Antibody Fv substitutions against a Bacillales deaminase

Target, a deaminase from Bacillales: MTKQVVWTNDAPQPVGQYSPATRYGNLLVVGGNGPINHNTGEVVRGNFKEEARLTLKNMQAVIEAGGSSLSNVLKVTVYLANIKDFDEFNEVYSEFFPDVKSAPTRAVVGVAGLWGGISVETECLAVVNEE

Starting Fv, numbered sequentially along each chain (its residues are marked VH or VL, the target's left unmarked): VH: EVKLEESGGGLVQPGGSMKLSCAASGFTVGNKIFDWVRQSPEKGLEWVAEILSESFNYAIHYAESVKGRFTVSRDDSKSSVYLQMNSLRAEDTGIYYCSGNTMTYWGQGTLVTVSA VL: QVVLTQSPGIMSASPGEKVTITCSASSSVNFIYWFQQKPGTSPKLWIYSTYSLASGVPARFRGSGSGTSYSLTISRMEAEDAATYYCQQDTLDSSTFGGGTKLEIK

Structure prediction before any mutation:
Amino acid sequence: MTKQVVWTNDAPQPVGQYSPATRYGNLLVVGGNGPINHNTGEVVRGNFKEEARLTLKNMQAVIEAGGSSLSNVLKVTVYLANIKDFDEFNEVYSEFFPDVKSAPTRAVVGVAGLWGGISVETECLAVVNEE
Amino acid sequence: EVKLEESGGGLVQPGGSMKLSCAASGFTVGNKIFDWVRQSPEKGLEWVAEILSESFNYAIHYAESVKGRFTVSRDDSKSSVYLQMNSLRAEDTGIYYCSGNTMTYWGQGTLVTVSA
Amino acid sequence: QVVLTQSPGIMSASPGEKVTITCSASSSVNFIYWFQQKPGTSPKLWIYSTYSLASGVPARFRGSGSGTSYSLTISRMEAEDAATYYCQQDTLDSSTFGGGTKLEIK
């Protein structure tokens, strides 16, 4: 098996030395996503919930381009510029992962800063089912 | 519509006590962080205290200038946040605001005057 | 305790002028919030987390900065922008406000 690069016009284009996702066998590794409008390439500066929702929509688009789905996500890692946004993040997150019984594992951390001064960034691991 | 309304302000002598209340409506209060912020002509806006949401185990923090004298509390079943102020000083005079959801929403304020 | 120093304390600007208000922190912070307050009213959240405009804030406002140096900029002053602006920093266990900048229209 060899590493494959995944990209899509339905999510923000990379602007440097990174891929939107990589795949090895059935394992899909999705890079960090932020609140970027994929049509303009611009960072969206809104309230926190608007930024969180766009971030998760971008991640979902990359997951789907890799041949996976939200239901096949194994792990989500969430980076918050302000950890006090945790409750609002959870409200938005439940729109994408509404079923507690099948939710991926998760870590949420407050960080010293995020690229571009964004409020939230997410990444994930997912599987691609061939059956 | 989100509303915050402070009450309980008034005139009090130095060394006295006073309890402020903040009534919240228009959102689920249990997942909200609340702050008390005061304002005077001399100091402008001054953060006083915060009480975090259930997600943060209701952690409480105070400005150094009020630590040991002020106590914040919340009663989510009544959608209310309280500030108990003891050992009041002239420098505690000001308009006291309740703010919610990490300072997104603000009440109209209640005036506290500490004077002999 | 992080001390925020705003500059200038008071300024005036004519309609259409570019306005810049600065906020300096005594030690590095992750982000700054900005609040607008008009006389007789409560403060309003104006800029969220250094860069993001709060709901209803006109696009002529911009936040910028990092570390210890932050700014609020109005690209073209309008009469309704006359107000006092406060910067604020927030950590896990404390918060502080700057001393305020009173912005007047000429």

All structures and binding effects here are model predictions, and experiments might show otherwise.

1. The first step was VH E50Y, replacing a CDR-H2 glutamate that formed a salt bridge with K84. With this substitution, the binder appeared in the model to bind less tightly. The tyrosine packed on K84, as did VL L92, but packing presumably could not repay the lost charge pairing. The starting design remained the incumbent.

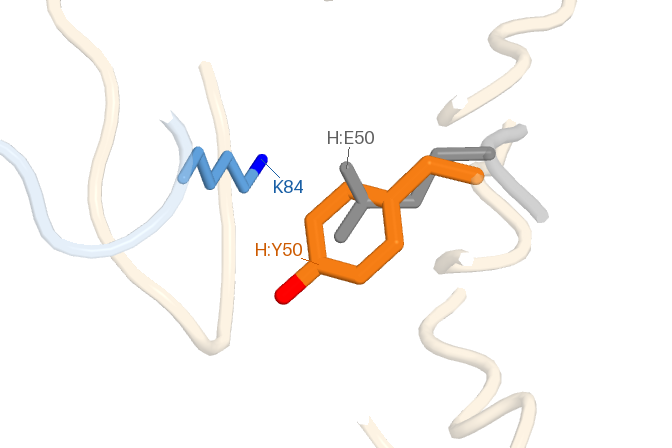
VH E50Y beside K84, with the old side chain gray, the new one orange and target residues blue. Here and below, any dashes link polar atoms that lie close in one sampled model; some don't hold up in repeat predictions, and the text doesn't count them.

2. VH N31H came with VL Y51N. VH N31, in CDR-H1, had rested on D87 and hydrogen-bonded to E91, while VL Y51, in CDR-L2, had lain against R45 and G117. Versus the incumbent, the pair was predicted to bind far worse and was dropped. The histidine only grazed D87, and the new asparagine traded packing for a hydrogen bond to R45. Either change could have been responsible.

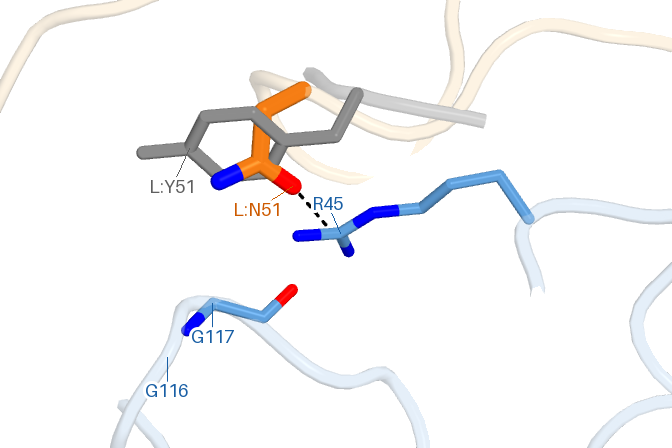
VL Y51N with R45, G116 and G117.

3. VL N30R, Y51Q and S52E were tried together. VL N30, in CDR-L1, had packed on A112, VL Y51 on R45 and G117, and VL S52 on R45 while hydrogen-bonding to E51. Predicted binding worsened, and the incumbent stood. The arginine reached the A81 backbone and the glutamate formed a salt bridge with R45. However, that glutamate also sat near the like-charged E51, and the glutamine scarcely met the target, which together may have outweighed the gains.

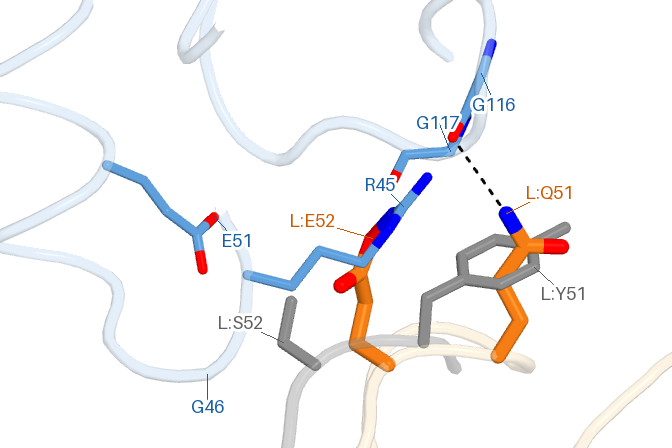
VL S52E and Y51Q with R45, G46, E51, G116 and G117.

4. VH N31R and VL Y51T replaced the asparagine at D87 and E91 and the tyrosine at R45 and G117. This variant lost predicted affinity and was set aside. Despite its complementary charge, the arginine only brushed D87 and did not engage E91. The threonine packed and hydrogen-bonded on R45 but left G117. As in step 2, both sites gave up contacts, so the blame could not be divided.

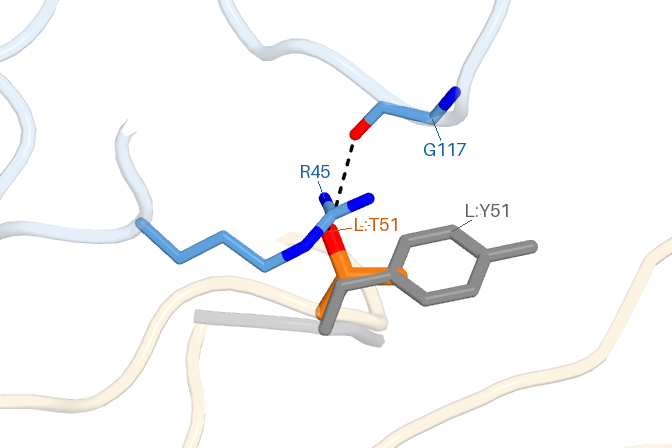
VL Y51T with R45 and G117.

5. Next came VL F31Q, Y51V and L92Y. VL F31 had packed on N82, VL Y51 on R45 and G117, and VL L92, in CDR-L3, had skimmed I83 and K84. The computed outcome against the incumbent was a gain, and all three were carried forward. The glutamine hydrogen-bonded to the A81 backbone, the valine kept the G117 packing, and the new tyrosine bonded to K84 through its own backbone. Framework residue VL Y48 exchanged F48 and D85 for backbone hydrogen bonds to G46 and N47, while VL S52 released E51. The light chain may have seated better overall, though no single substitution could be credited.

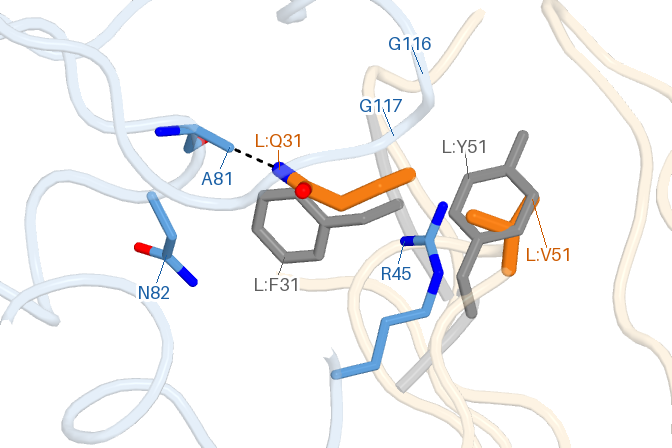
VL Y51V and F31Q with R45, A81, N82, G116 and G117.

6. VH T104D altered a CDR-H3 threonine with no steady target contact. Its predicted effect on binding was negative, and it was not kept. The aspartate made no steady contact either. VL N30 gained hydrogen bonds to the target backbone, but the VH K32 salt bridge to E91 disappeared, as did the bonds from VL Q31 to A81 and VL S49 to G117. The cost was probably indirect, through a shift in how the Fv sat.

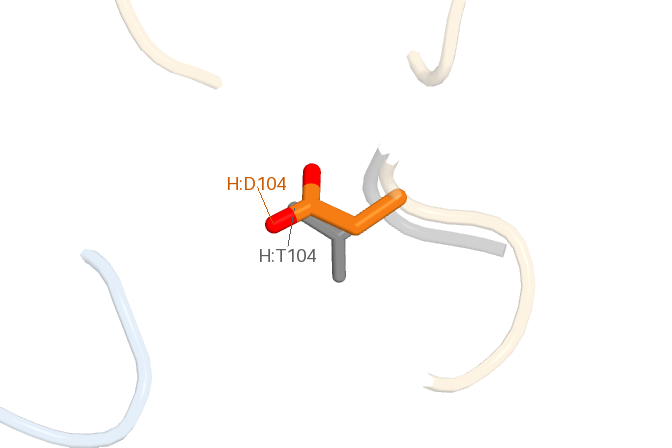
VH T104D, with no target residue near enough to draw.

7. VH K32R replaced the CDR-H1 lysine that paired with E91. With arginine there, the modelled binder appeared to bind more tightly and became the incumbent. The salt bridge persisted, and VH T102 now packed on K84. The broad guanidinium group may have met the carboxylate more favorably, enough to offset its nearness to the positive K49.

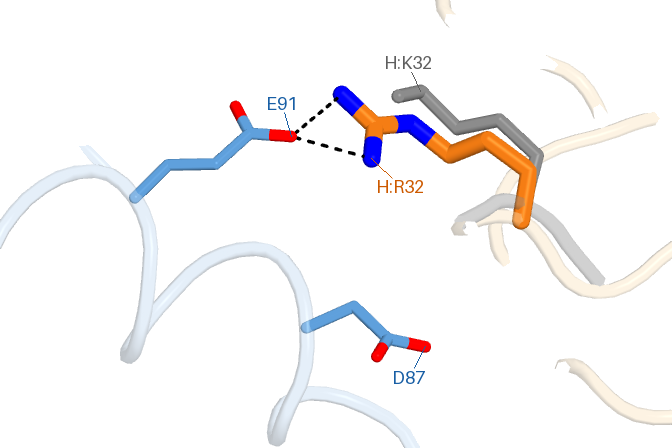
VH K32R with D87 and E91.

8. VH R32L removed that E91 partner, while VH N101R replaced a CDR-H3 asparagine that packed and hydrogen-bonded on E88. The pair was predicted to bind about as well as the incumbent, which stayed. The leucine had no steady contact, whereas the new arginine formed a salt bridge with E88, again near K49. One charge pair plausibly stood in for the other.

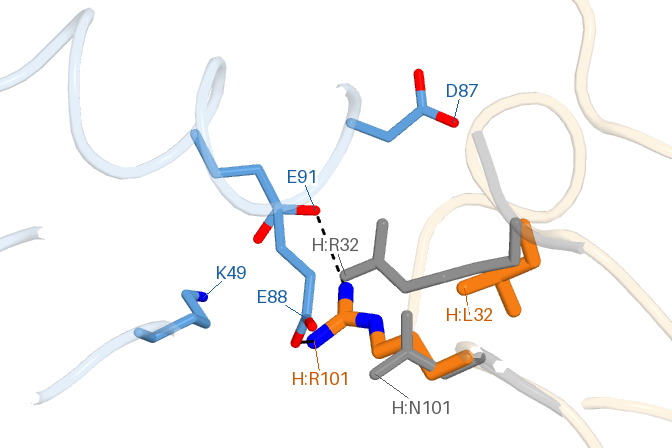
VH N101R and R32L with K49, D87, E88 and E91.

9. VH L52M and VL A54L changed residues in CDR-H2 and CDR-L2 that lightly touched K84 and G46, respectively. Predicted binding improved, and both entered the incumbent. The methionine packed on K84, while the leucine stayed marginal to G46, and VL Y48 and VL S55 gave up some contact with N47 and G46. A flexible nonpolar chain against the lysine's aliphatic stem was the likelier explanation, but neither substitution was tested alone.

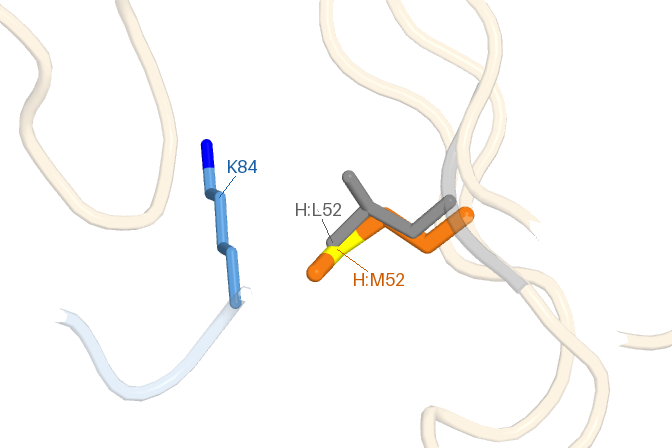
VH L52M beside K84.

10. VL S52K and S55Y replaced two CDR-L2 serines. The first had packed and hydrogen-bonded on R45, and the second had lain against G46, bonded backbone to backbone. The variant suffered a large predicted loss of affinity and was discarded. The lysine turned to V43, E51 and the G117 backbone, the tyrosine found no steady partner, and VL S49 and VL V51 both lost G117. Larger side chains seemed to spoil the close fit between these loops.

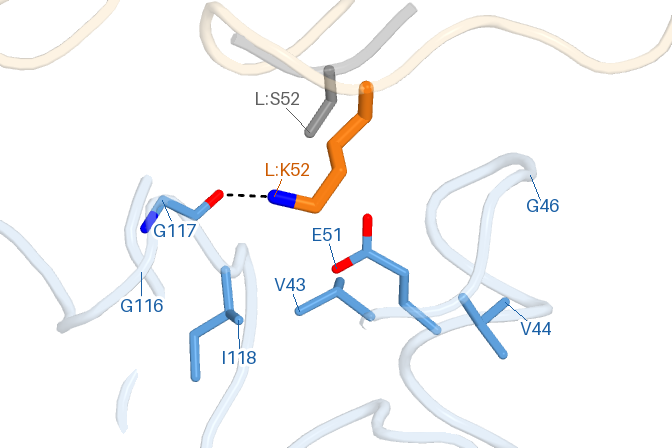
VL S52K with V43, V44, G46, E51 and G116 to I118.

11. VH I33W enlarged a CDR-H1 residue that packed on K84. Compared with the incumbent, the computed outcome was a loss, so isoleucine stayed. Tryptophan also packed on K84, but the backbone of VL Y92 lost its hydrogen bond to that lysine. The indole may have crowded a residue already closely surrounded by both chains.

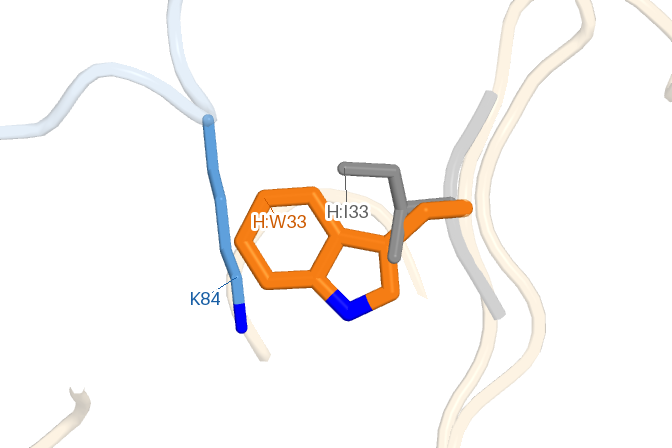
VH I33W beside K84.

12. VL V51S changed the valine that rested on G117. The predicted effect was strongly negative, and valine was retained. Serine hydrogen-bonded to R45 instead, VL Q31 lost A81, and VL Y48 slipped from G46 back to F48 and D85. This reversal of much of the step 5 arrangement suggested that nonpolar packing on G117 helped position the light chain.

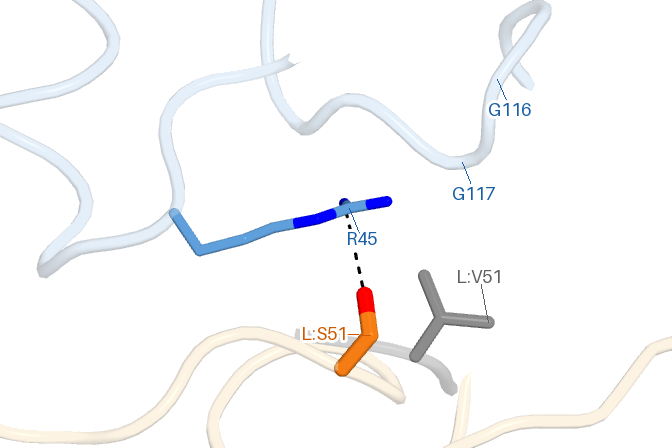
VL V51S with R45, G116 and G117.

13. VH F56L replaced the CDR-H2 ring that spanned I83, K84 and F86. With leucine, the binder appeared in the model to bind less tightly, leaving the incumbent unchanged. Only the F86 contact survived at this position, and VL Y92 picked up I83 while losing its bond to K84. Leucine was probably too small to cover the patch.

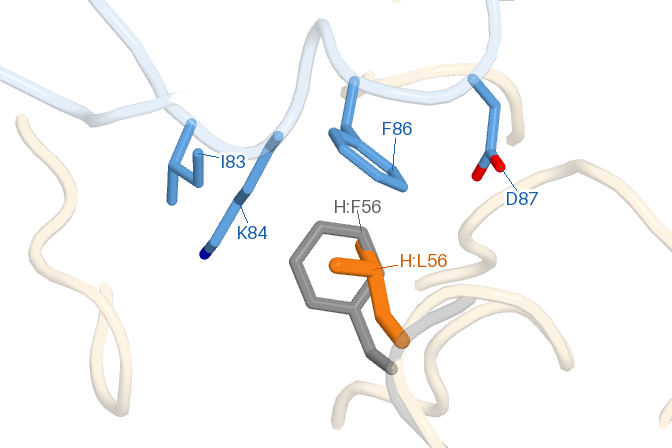
VH F56L with I83, K84, F86 and D87.

14. VH N101F replaced the asparagine that packed and hydrogen-bonded on E88. It was predicted to bind worse than the incumbent and was not adopted. The ring packed on E88 without the hydrogen bond, and VH T102 traded its K84 packing for a bond to D85. The carboxylate likely preferred a donor, which asparagine and the arginine of step 8 could both supply.

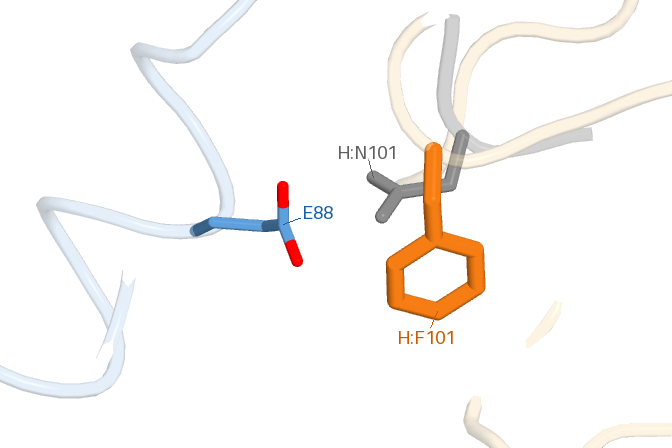
VH N101F beside E88.

15. VL V51D put a carboxylate in place of the valine on G117. Predicted binding worsened sharply, and the substitution was rejected. The aspartate only grazed R45, forming no salt bridge. VL S49 lost the G117 backbone, VL L53 the G46 backbone, and VL Y48 its packing on E51. As with serine, the missing nonpolar contact probably unsettled the neighboring residues.

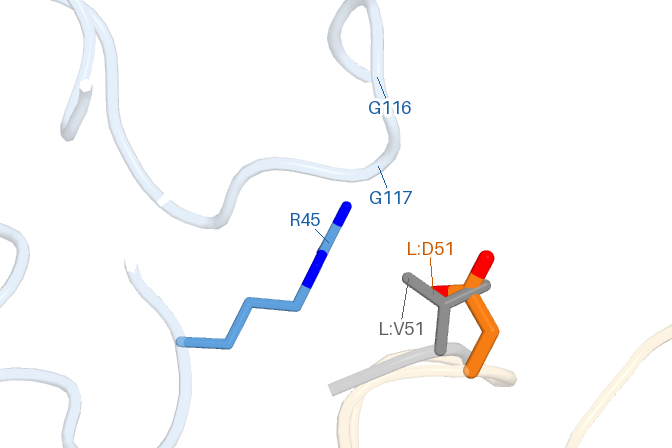
VL V51D with R45, G116 and G117.

16. VL T91V changed a CDR-L3 residue whose backbone hydrogen-bonded to K84. The variant roughly kept its predicted affinity, and the incumbent stayed. Valine preserved the bond, as might be expected for a similarly shaped side chain at a main-chain contact.

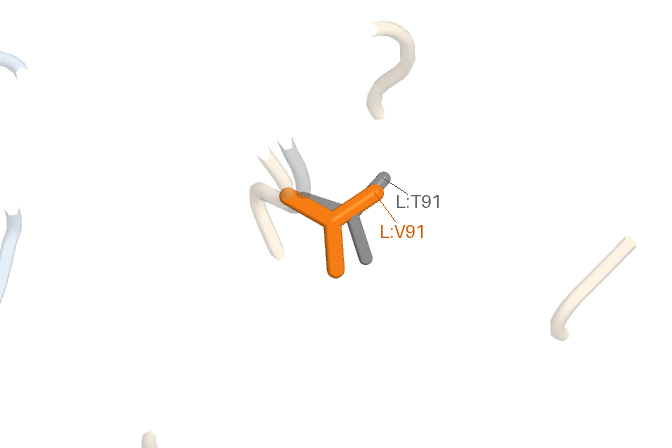
VL T91V, with no target residue near enough to draw.

The best design was the one from step 9, carrying VH K32R and L52M with VL F31Q, Y51V, A54L and L92Y. It was predicted to bind far better than the start, with a confidently modelled interface.

Final Fv: VH: EVKLEESGGGLVQPGGSMKLSCAASGFTVGNRIFDWVRQSPEKGLEWVAEIMSESFNYAIHYAESVKGRFTVSRDDSKSSVYLQMNSLRAEDTGIYYCSGNTMTYWGQGTLVTVSA VL: QVVLTQSPGIMSASPGEKVTITCSASSSVNQIYWFQQKPGTSPKLWIYSTVSLLSGVPARFRGSGSGTSYSLTISRMEAEDAATYYCQQDTYDSSTFGGGTKLEIK

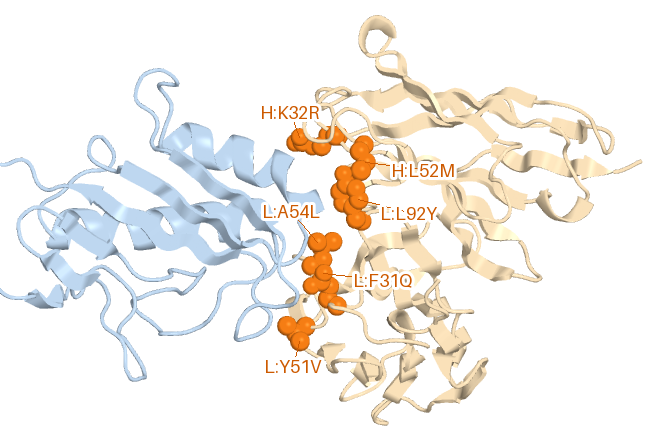
The final complex, with the target pale blue, the binder pale orange and side chains that differ from the start as orange spheres.

The predictions favored a binder built around K84, with acids at VH 50 and VL 90 for its charge, backbone partners at VL 91 and 92, and moderately sized nonpolar residues at VH 33 and 52. They favored an aromatic at VH 56 across I83, K84 and F86. The neighboring acids were best served by hydrogen-bond donors: VH S53 and S55 for D87, asparagine at VH 101 for E88, and arginine at VH 32 for E91.

On the light-chain side, the favored design followed the target's backbone closely, with valine at VL 51 on G117, small serines at VL 52 and 55 by R45 and G46, VL Y48 along G46 and N47, and VL Q31 at A81. The predictions argued against small polar or acidic residues at VL 51, tryptophan at VH 33, aromatics in place of the polar partners at VH 50 and 101, and an acid at VH 104. Enlarging VL 52 and 55 together was also disfavored.